Substitutions in a minibinder against a DUF4168 domain-containing protein

Target, a DUF4168 domain-containing protein from Cyclobacteriaceae: MKKVLLFGAFFALFGMSAYAQEEEAAEPVTDEELTQYATMEAMTLLYKDDKTEELRNMVLENEVIDGGARYNEIKAAWGDDAKMAEAEVTEEEKAAYQAILDFQNSLQQSMVDYKTELITESDVISVPVYNKVLAATKEDPALKEKLDSMITEIKAEKDAERAAEKEDGEAEAAEDGK

Starting binder, 63 residues: SESYGEKPILIMSPEQKEELREKLNEIFKKEGKPPLYNEEDMKKAAKKYPDTVIPVLANILLQ

Backbone model:
């Protein structure tokens, strides 16, 4: 049986030679490709902001763990039975901290899945473009700086759009609010 | 239980996969686990040790 991957890799090498013959139109990274990547990153950062605020509220509004200072004390002792006893962490506080930790751990997985879905299942960007831009920015610090600036700008635009949508939604809810 | 790292590993660039492998091997060396040599090893590790692999993968994929 012939291996399809071997032919694919061999053709990819010849394909690179064929793509070199396309030099009349080909470019390493286009502005459109860079924008697609920056948009994907900006959307991922917006998702992270939303989840970080949820985590922050969970910590600050916790009825069992009284305040951020206590949360930090428990966090520093976590996993060390002697330190947990020294800090006098109650069983109720252990359960509340574990629930926060479980939520925090779920956020990492959720953010990975969100970005993966942007790359594989959305029209924002494709896997080949994602990999192309990532490779190019590792080799070119000036391009990386340009990309970072674009991410910041696109995120700011989306923040403003969401703020406008939130104001419209609040107005609509007030009209329907019972 | 579930390995959330398999799908994200599939979309990773060759450079991201290499970085993941190197960072995981630093951890595995400290834990006395055998090194990961290839993508198949990383997929197995993601399934077997999601609590170790997911944070490292997230750090690479999310920045």
């Amino acid at each position: 049986m012939k291996k399809v991957l071997l032919f694919g890799a061999f053709f990819a090498l010849f394909g690179m030679s064929a793509y070199a013959q396309e030099e009349e139109a080909a470019e390493p990274v286009t502005d459109e490709e860079l924008t697609q990547y920056a948009t994907m990153e900006a959307m991922t950062l917006l998702y992270k902001d939303d989840k970080t605020e949820e985590l922050r509220n969970m910590v600050l509004e916790n009825e069992v763990i009284d305040g951020g200072a206590r949360y930090n004390e428990i966090k520093a002792a976590w996993g060390d039975d002697a330190k947990m006893a020294e800090a006098e962490v109650t069983e109720e506080e252990k359960a509340a901290y574990q629930a926060i930790l479980d939520f925090q751990n779920s956020l990492q997985q959720s953010m990975v899945d969100y970005k993966t879905e942007l790359i594989t299942e959305s029209d924002v960007i494709s896997v080949p473009v994602y990999n192309k831009v990532l490779a190019a920015t590792k080799e070119d610090p000036a391009l990386k700086e340009k990309l970072d600036s674009m991410i910041t700008e696109i995120k700011a635009e989306k923040d403003a759009e969401r703020a406008a949508e939130k104001e419209d939604g609040e107005a609509e809810a007030a009209e329907d609010g019972k | 239980s579930e390995s959330y790292g398999e799908k994200p590993i599939l979309i990773m660039s060759p450079e991201q996969k290499e970085e993941l492998r190197e960072k995981l091997n630093e951890i595995f060396k400290k834990e006395g686990k055998p090194p990961l040599y290839n993508e198949e090893d990383m997929k197995k590790a993601a399934k077997k040790y999601p609590d170790t692999v997911i944070p490292v993968l997230a750090n690479i994929l999310l920045q």

The site was a helical surface of the target, mainly Q108 to K138. Binder helix 1 lay along target Q109, V112, T116, I119 and E121, the following loop and helix 2 reached Y130, N131, L134 and K138, and helix 4 covered Q108, M111, V112 and K115. All structures and outcomes here were model predictions, not experimental results. Every substitution was in the binder, and each mutant was compared with the parent sequence, meaning the best design up to then.

The bottom line on P8D with A58E was much poorer predicted binding. Binder P8 had rested on target V112 and A58 on target Q108, and the mutant had no reliable pose. Burying carboxylates at these contacts was probably costly, though the blame could not be divided.

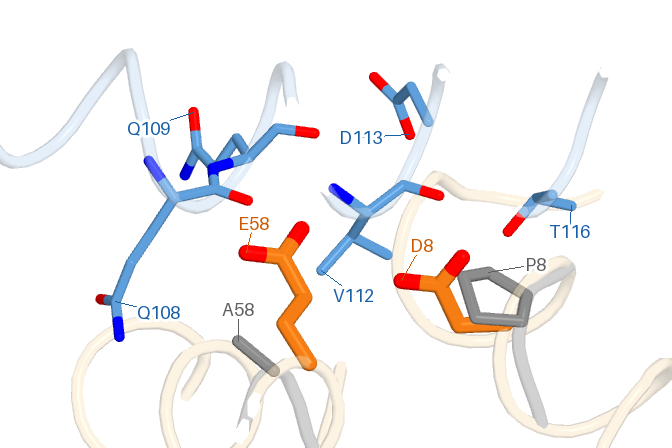
P8D and A58E on the earlier pose near target Q108 and V112, with old side chains gray, new ones orange and target residues blue. Dashes in these pictures mark polar contacts in a single prediction; the text goes by what most predictions agree on, which may be fewer bonds.

The S13Q and P55S mutant was predicted to associate less readily than the parent sequence. Binder S13 had packed against target N131 and hydrogen-bonded to it through the backbone, while P55 grazed target Q108. The model could not place this mutant with confidence, and either change might have been responsible.

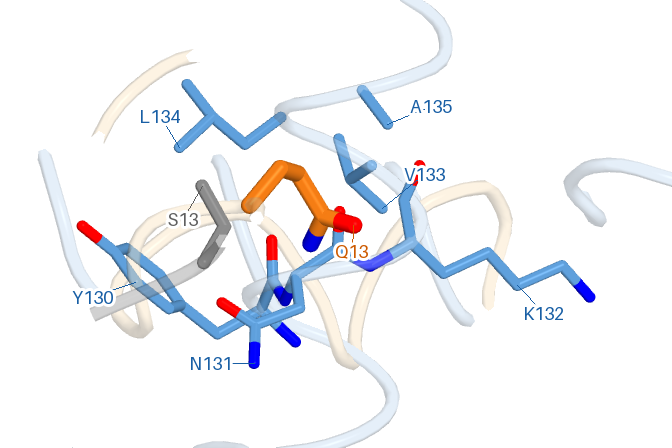
S13Q on the earlier pose near target Y130, N131 and L134.

In silico, L62E lowered affinity. The leucine had sat against target M111, V112 and K115, and no dependable pose remained. Even with a lysine nearby, glutamate was apparently a poor replacement on this largely greasy patch.

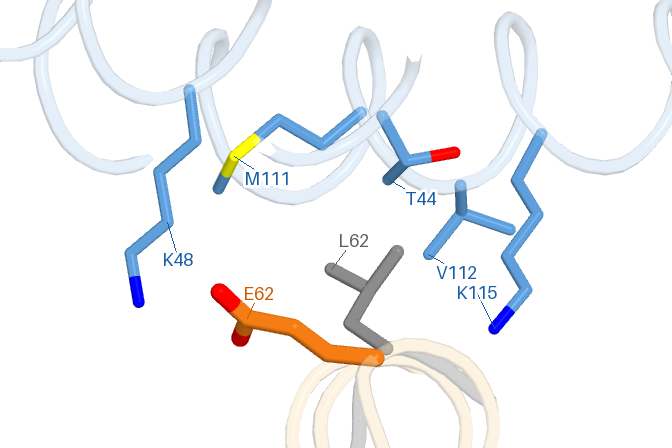
L62E on the earlier pose near target M111, V112 and K115.

There was reason to expect stronger binding from G5P with S13P. Position 5 made no lasting target contact before or after. Proline 13 gave up the backbone hydrogen bond but packed on both target N131 and L134, while binder L57 lost its packing on target V112. The ring may have stiffened the loop while adding nonpolar contact. Both substitutions entered the parent sequence.

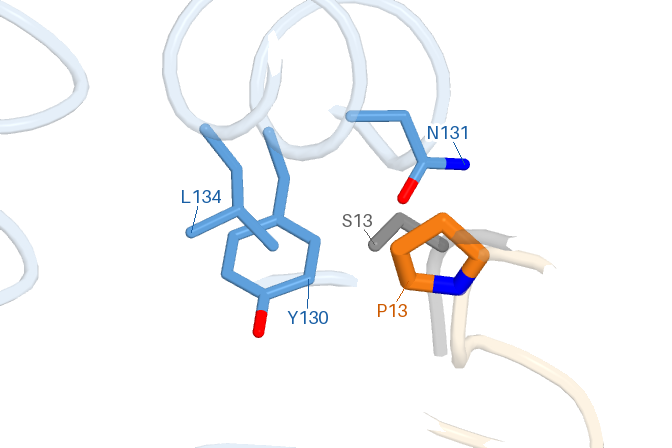
S13P beside target Y130, N131 and L134.

With I11L and A58L, the parent sequence was expected to remain much the better binder. Binder I11 had packed on target T116 and I119, and A58 on Q108, but the mutant found no convincing pose. Both changes were hydrophobic, so altered branching at 11 or extra bulk at 58 seemed likelier causes than polarity.

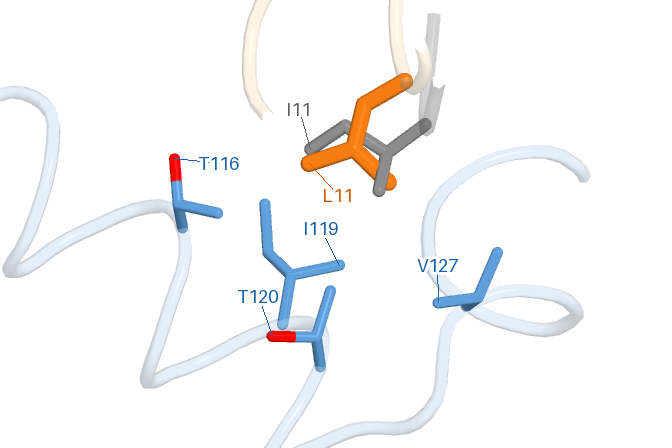
I11L beside target T116, I119, T120 and V127.

For P8L with Q16M, the computed verdict was essentially no change. Position 8 moved from target V112 to T116, and methionine 16 only brushed target Y130 and L134, as the glutamine had. Binder Y4 gained packing on target T116 and E117 and a hydrogen bond to E121, while binder K7 came off T116 and T120 and I11 came off T116. Gains and losses may have cancelled, and neither substitution was kept.

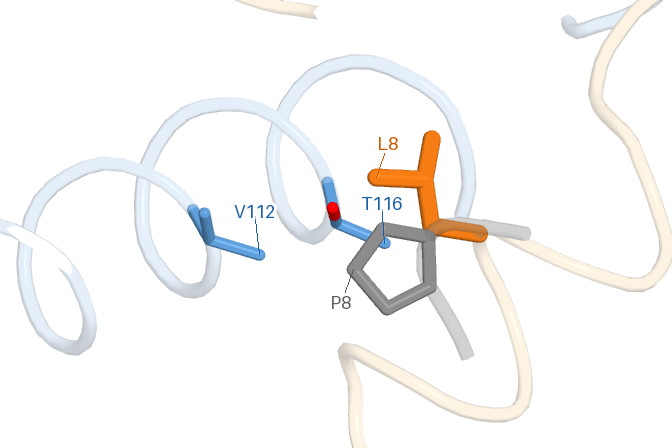
P8L beside target V112 and T116.

P55A came down to far poorer predicted binding, with no trustworthy pose. The proline had only grazed target Q108, too little to explain the loss. It may have mattered more for setting the shape of helix 4.

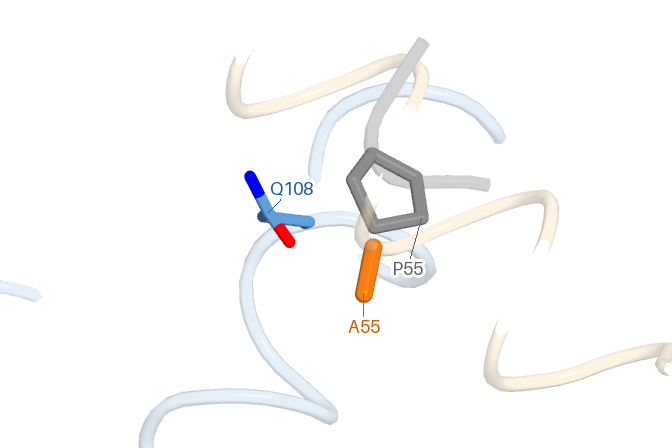
P55A on the earlier pose near target Q108.

The E2L mutant was modelled as associating about as readily as the parent sequence. The glutamate had made no steady contact, whereas the leucine reached target Q109. That contact from the binder's tail apparently added little, and the parent sequence stayed.

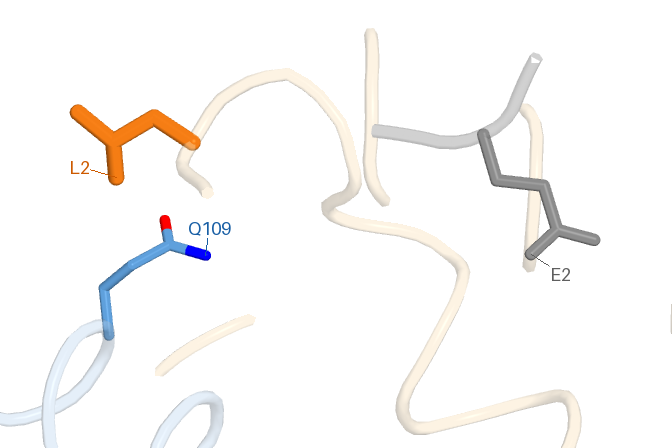
E2L near target Q109, with the old binder overlaid on the new pose.

In silico, reverting position 13 with P13S sharply lowered affinity. The proline had packed on target N131 and L134, and the serine mutant could not be placed reliably. Since P5 was still present, this isolated proline 13 as important in this background.

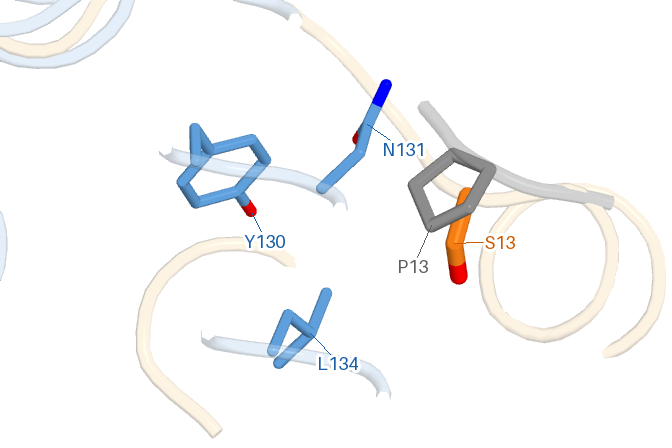
P13S on the earlier pose near target Y130, N131 and L134.

Weaker binding was to be expected from Y4F with K7V. Binder Y4 had skimmed target D113, and the phenylalanine settled on Q109 instead. Valine 7 kept the lysine's contact with target T116 but lost T120 and the salt bridge to E121, although binder L61 gained target V112. Losing the charge pair was a plausible cause, but it was not tested alone.

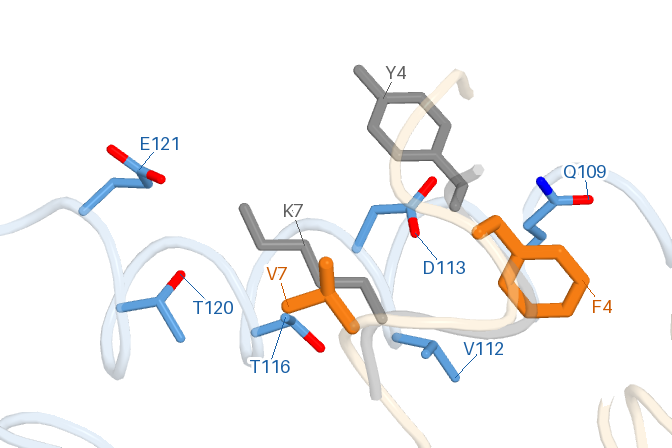
Y4F and K7V near target Q109, D113, T116, T120 and E121.

With P8A, the parent sequence was predicted to be outperformed. Position 8 moved from target V112 to T116, and binder Y4 gained target T116, E117 and a hydrogen bond to E121. Binder K7 left T116 and T120, and I11 left T116. The leucine mutant had shown the same rearrangement without a benefit, so contacts alone did not explain the gain. Perhaps alanine suited the helix better than proline while fitting more easily than leucine. P8A was carried forward.

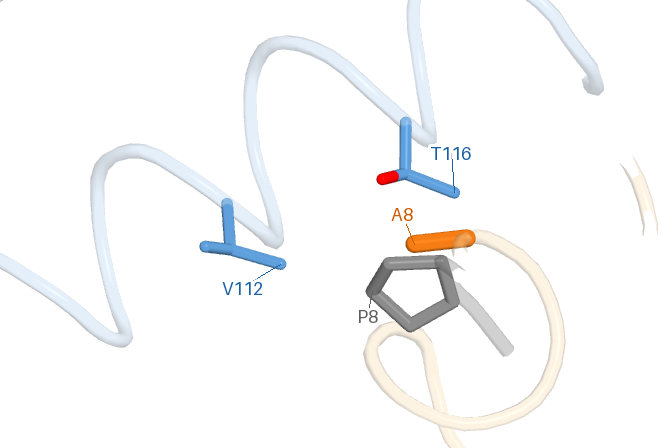
P8A beside target V112 and T116.

The modelled verdict on A8D with Q16E was severe impairment. Binder A8 had packed on target T116 while Q16 brushed Y130 and L134, and no credible pose survived. Aspartate at 8, near target D113, had again accompanied a large loss, though again with a second acidic substitution.

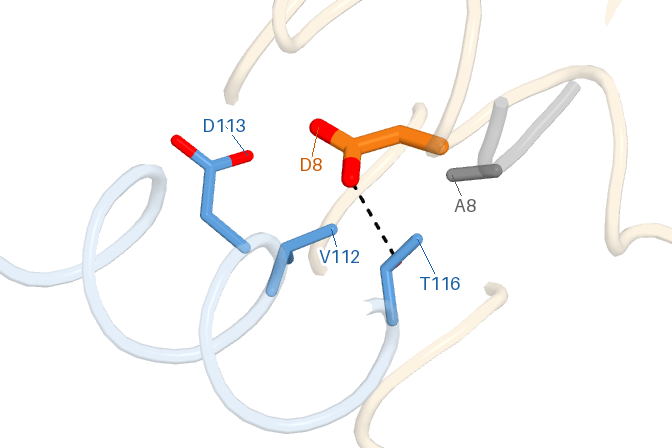
A8D beside target V112, D113 and T116.

The bottom line on E15W with I54N was much poorer predicted binding. Tryptophan 15 packed on target L134 and K138 but could not keep the glutamate's salt bridge to K138. Binder I54 had packed on target Q108 and Q109, whereas asparagine only skimmed Q109. Binder Y4 also lost target E121 and A8 lost T116. Added packing from binder I11, P13 and L62 apparently did not compensate.

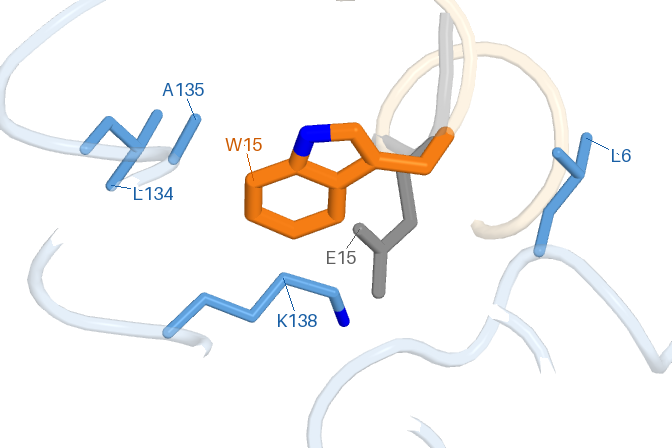
E15W near target L134 and K138, with the old binder overlaid on the new pose.

The E15P mutant was predicted to associate far less readily than the parent sequence. Position 15 lost its packing and salt bridge with target K138, and binder I11 lost a backbone hydrogen bond to target N131. Both replacements at 15 had removed the charge pair, suggesting that it mattered, though proline might also have distorted helix 2.

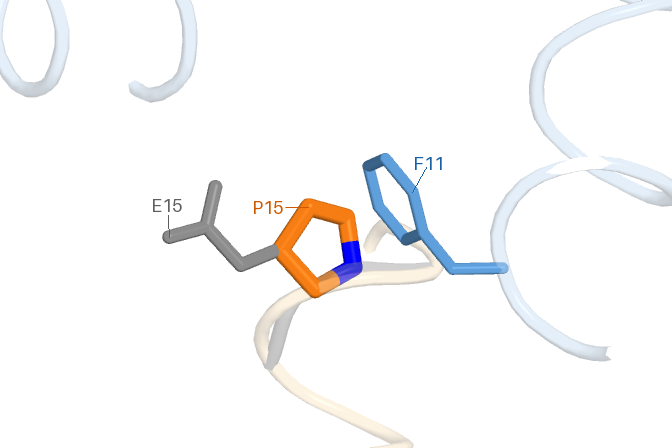
E15P near target F11, with the old binder overlaid on the new pose.

In silico, P55L with L57N greatly reduced affinity. Binder P55 had by then packed on target Q108, with L57 just touching V112, and the mutant's pose was uncertain. This fitted the earlier losses on replacing P55, although L57N could have contributed.

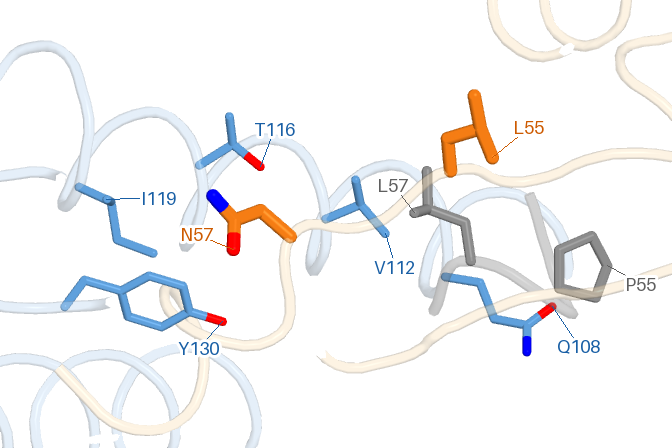
P55L and L57N on the earlier pose near target Q108 and V112.

There was reason to expect much weaker binding from A58K with L62Y. Binder A58 had lain against target Q108 and L62 against M111 and K115, and no reliable pose emerged. Crowding was a reasonable guess, since acidic, hydrophobic and basic replacements at 58 were all larger than alanine and all fared badly, though never alone.

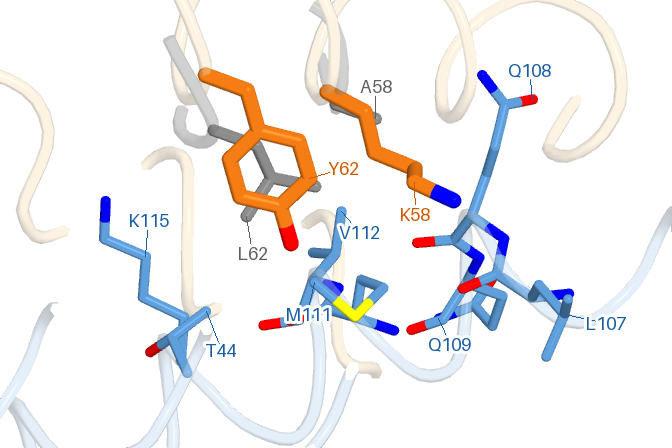
A58K and L62Y on the earlier pose near target Q108, M111 and K115.

With E2L and L10E, the parent sequence was expected to be outperformed. Neither position held a steady target contact before or after, so the interface offered no explanation. E2L alone had been neutral in an earlier background, which hinted at L10E or the combination. Both were kept.

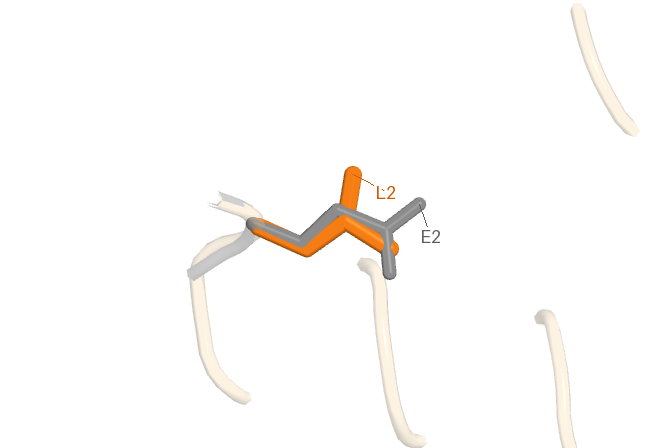
E2L, with no target residue close enough to be drawn.

For L61Y, the predicted verdict was no real change. Tyrosine kept the leucine's packing on target V112 and K115 and its backbone hydrogen bond to K115, and added a hydrogen bond to T116. Binder L62 gained target V112 while A8 lost T116. The position seemed to have room for a ring without profiting from it, so leucine stayed.

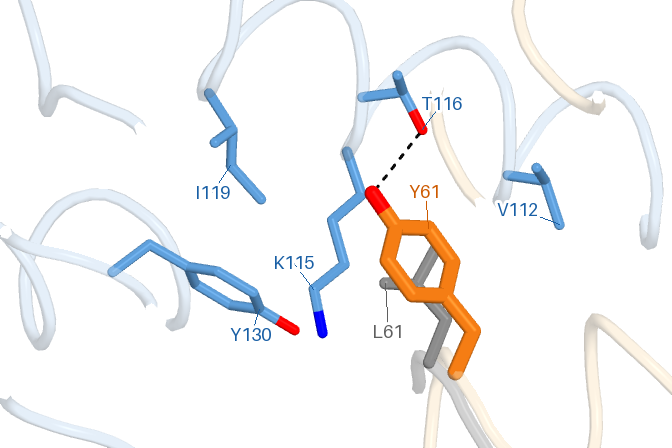
L61Y beside target V112, K115 and T116.

The best design overall carried E2L, G5P, P8A, L10E and S13P. It was predicted to bind far better than the start, with a confidently modelled interface.

Final binder: SLSYPEKAIEIMPPEQKEELREKLNEIFKKEGKPPLYNEEDMKKAAKKYPDTVIPVLANILLQ

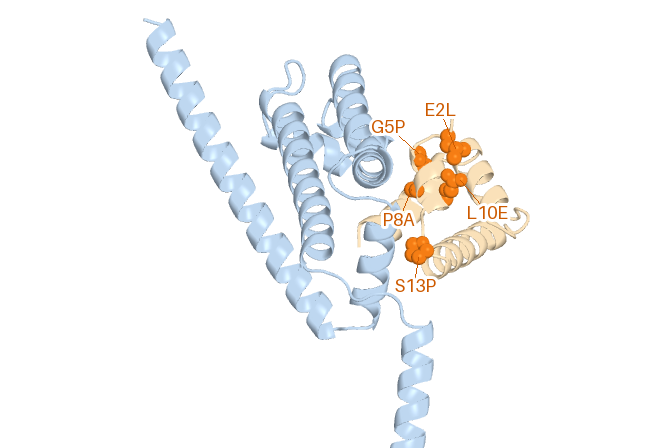
The final complex, with the target pale blue, the binder pale orange and side chains that differ from the start as orange spheres.

For this target, the predictions favored polar partners for target E121, namely a hydrogen-bonding tyrosine at binder position 4 and a salt-bridging lysine at 7. Beside them, they favored a small alanine at 8 against target T116, isoleucine at 11 against I119, T120 and V127, and proline at 13 against N131 and L134. Glutamate at 15 looked worth keeping, although its pairing with target K138 was not among the final model's steady contacts.

On helix 4, they favored binder I54, P55 and a small A58 around target Q108, leucine or tyrosine at 61 over V112 and K115, and leucine at 62 against M111 and K115. The clearest things to avoid, from single substitutions, were serine at 13, proline at 15, alanine at 55 and glutamate at 62. Paired substitutions also argued, less firmly, against aspartate at 8 and larger side chains at 58.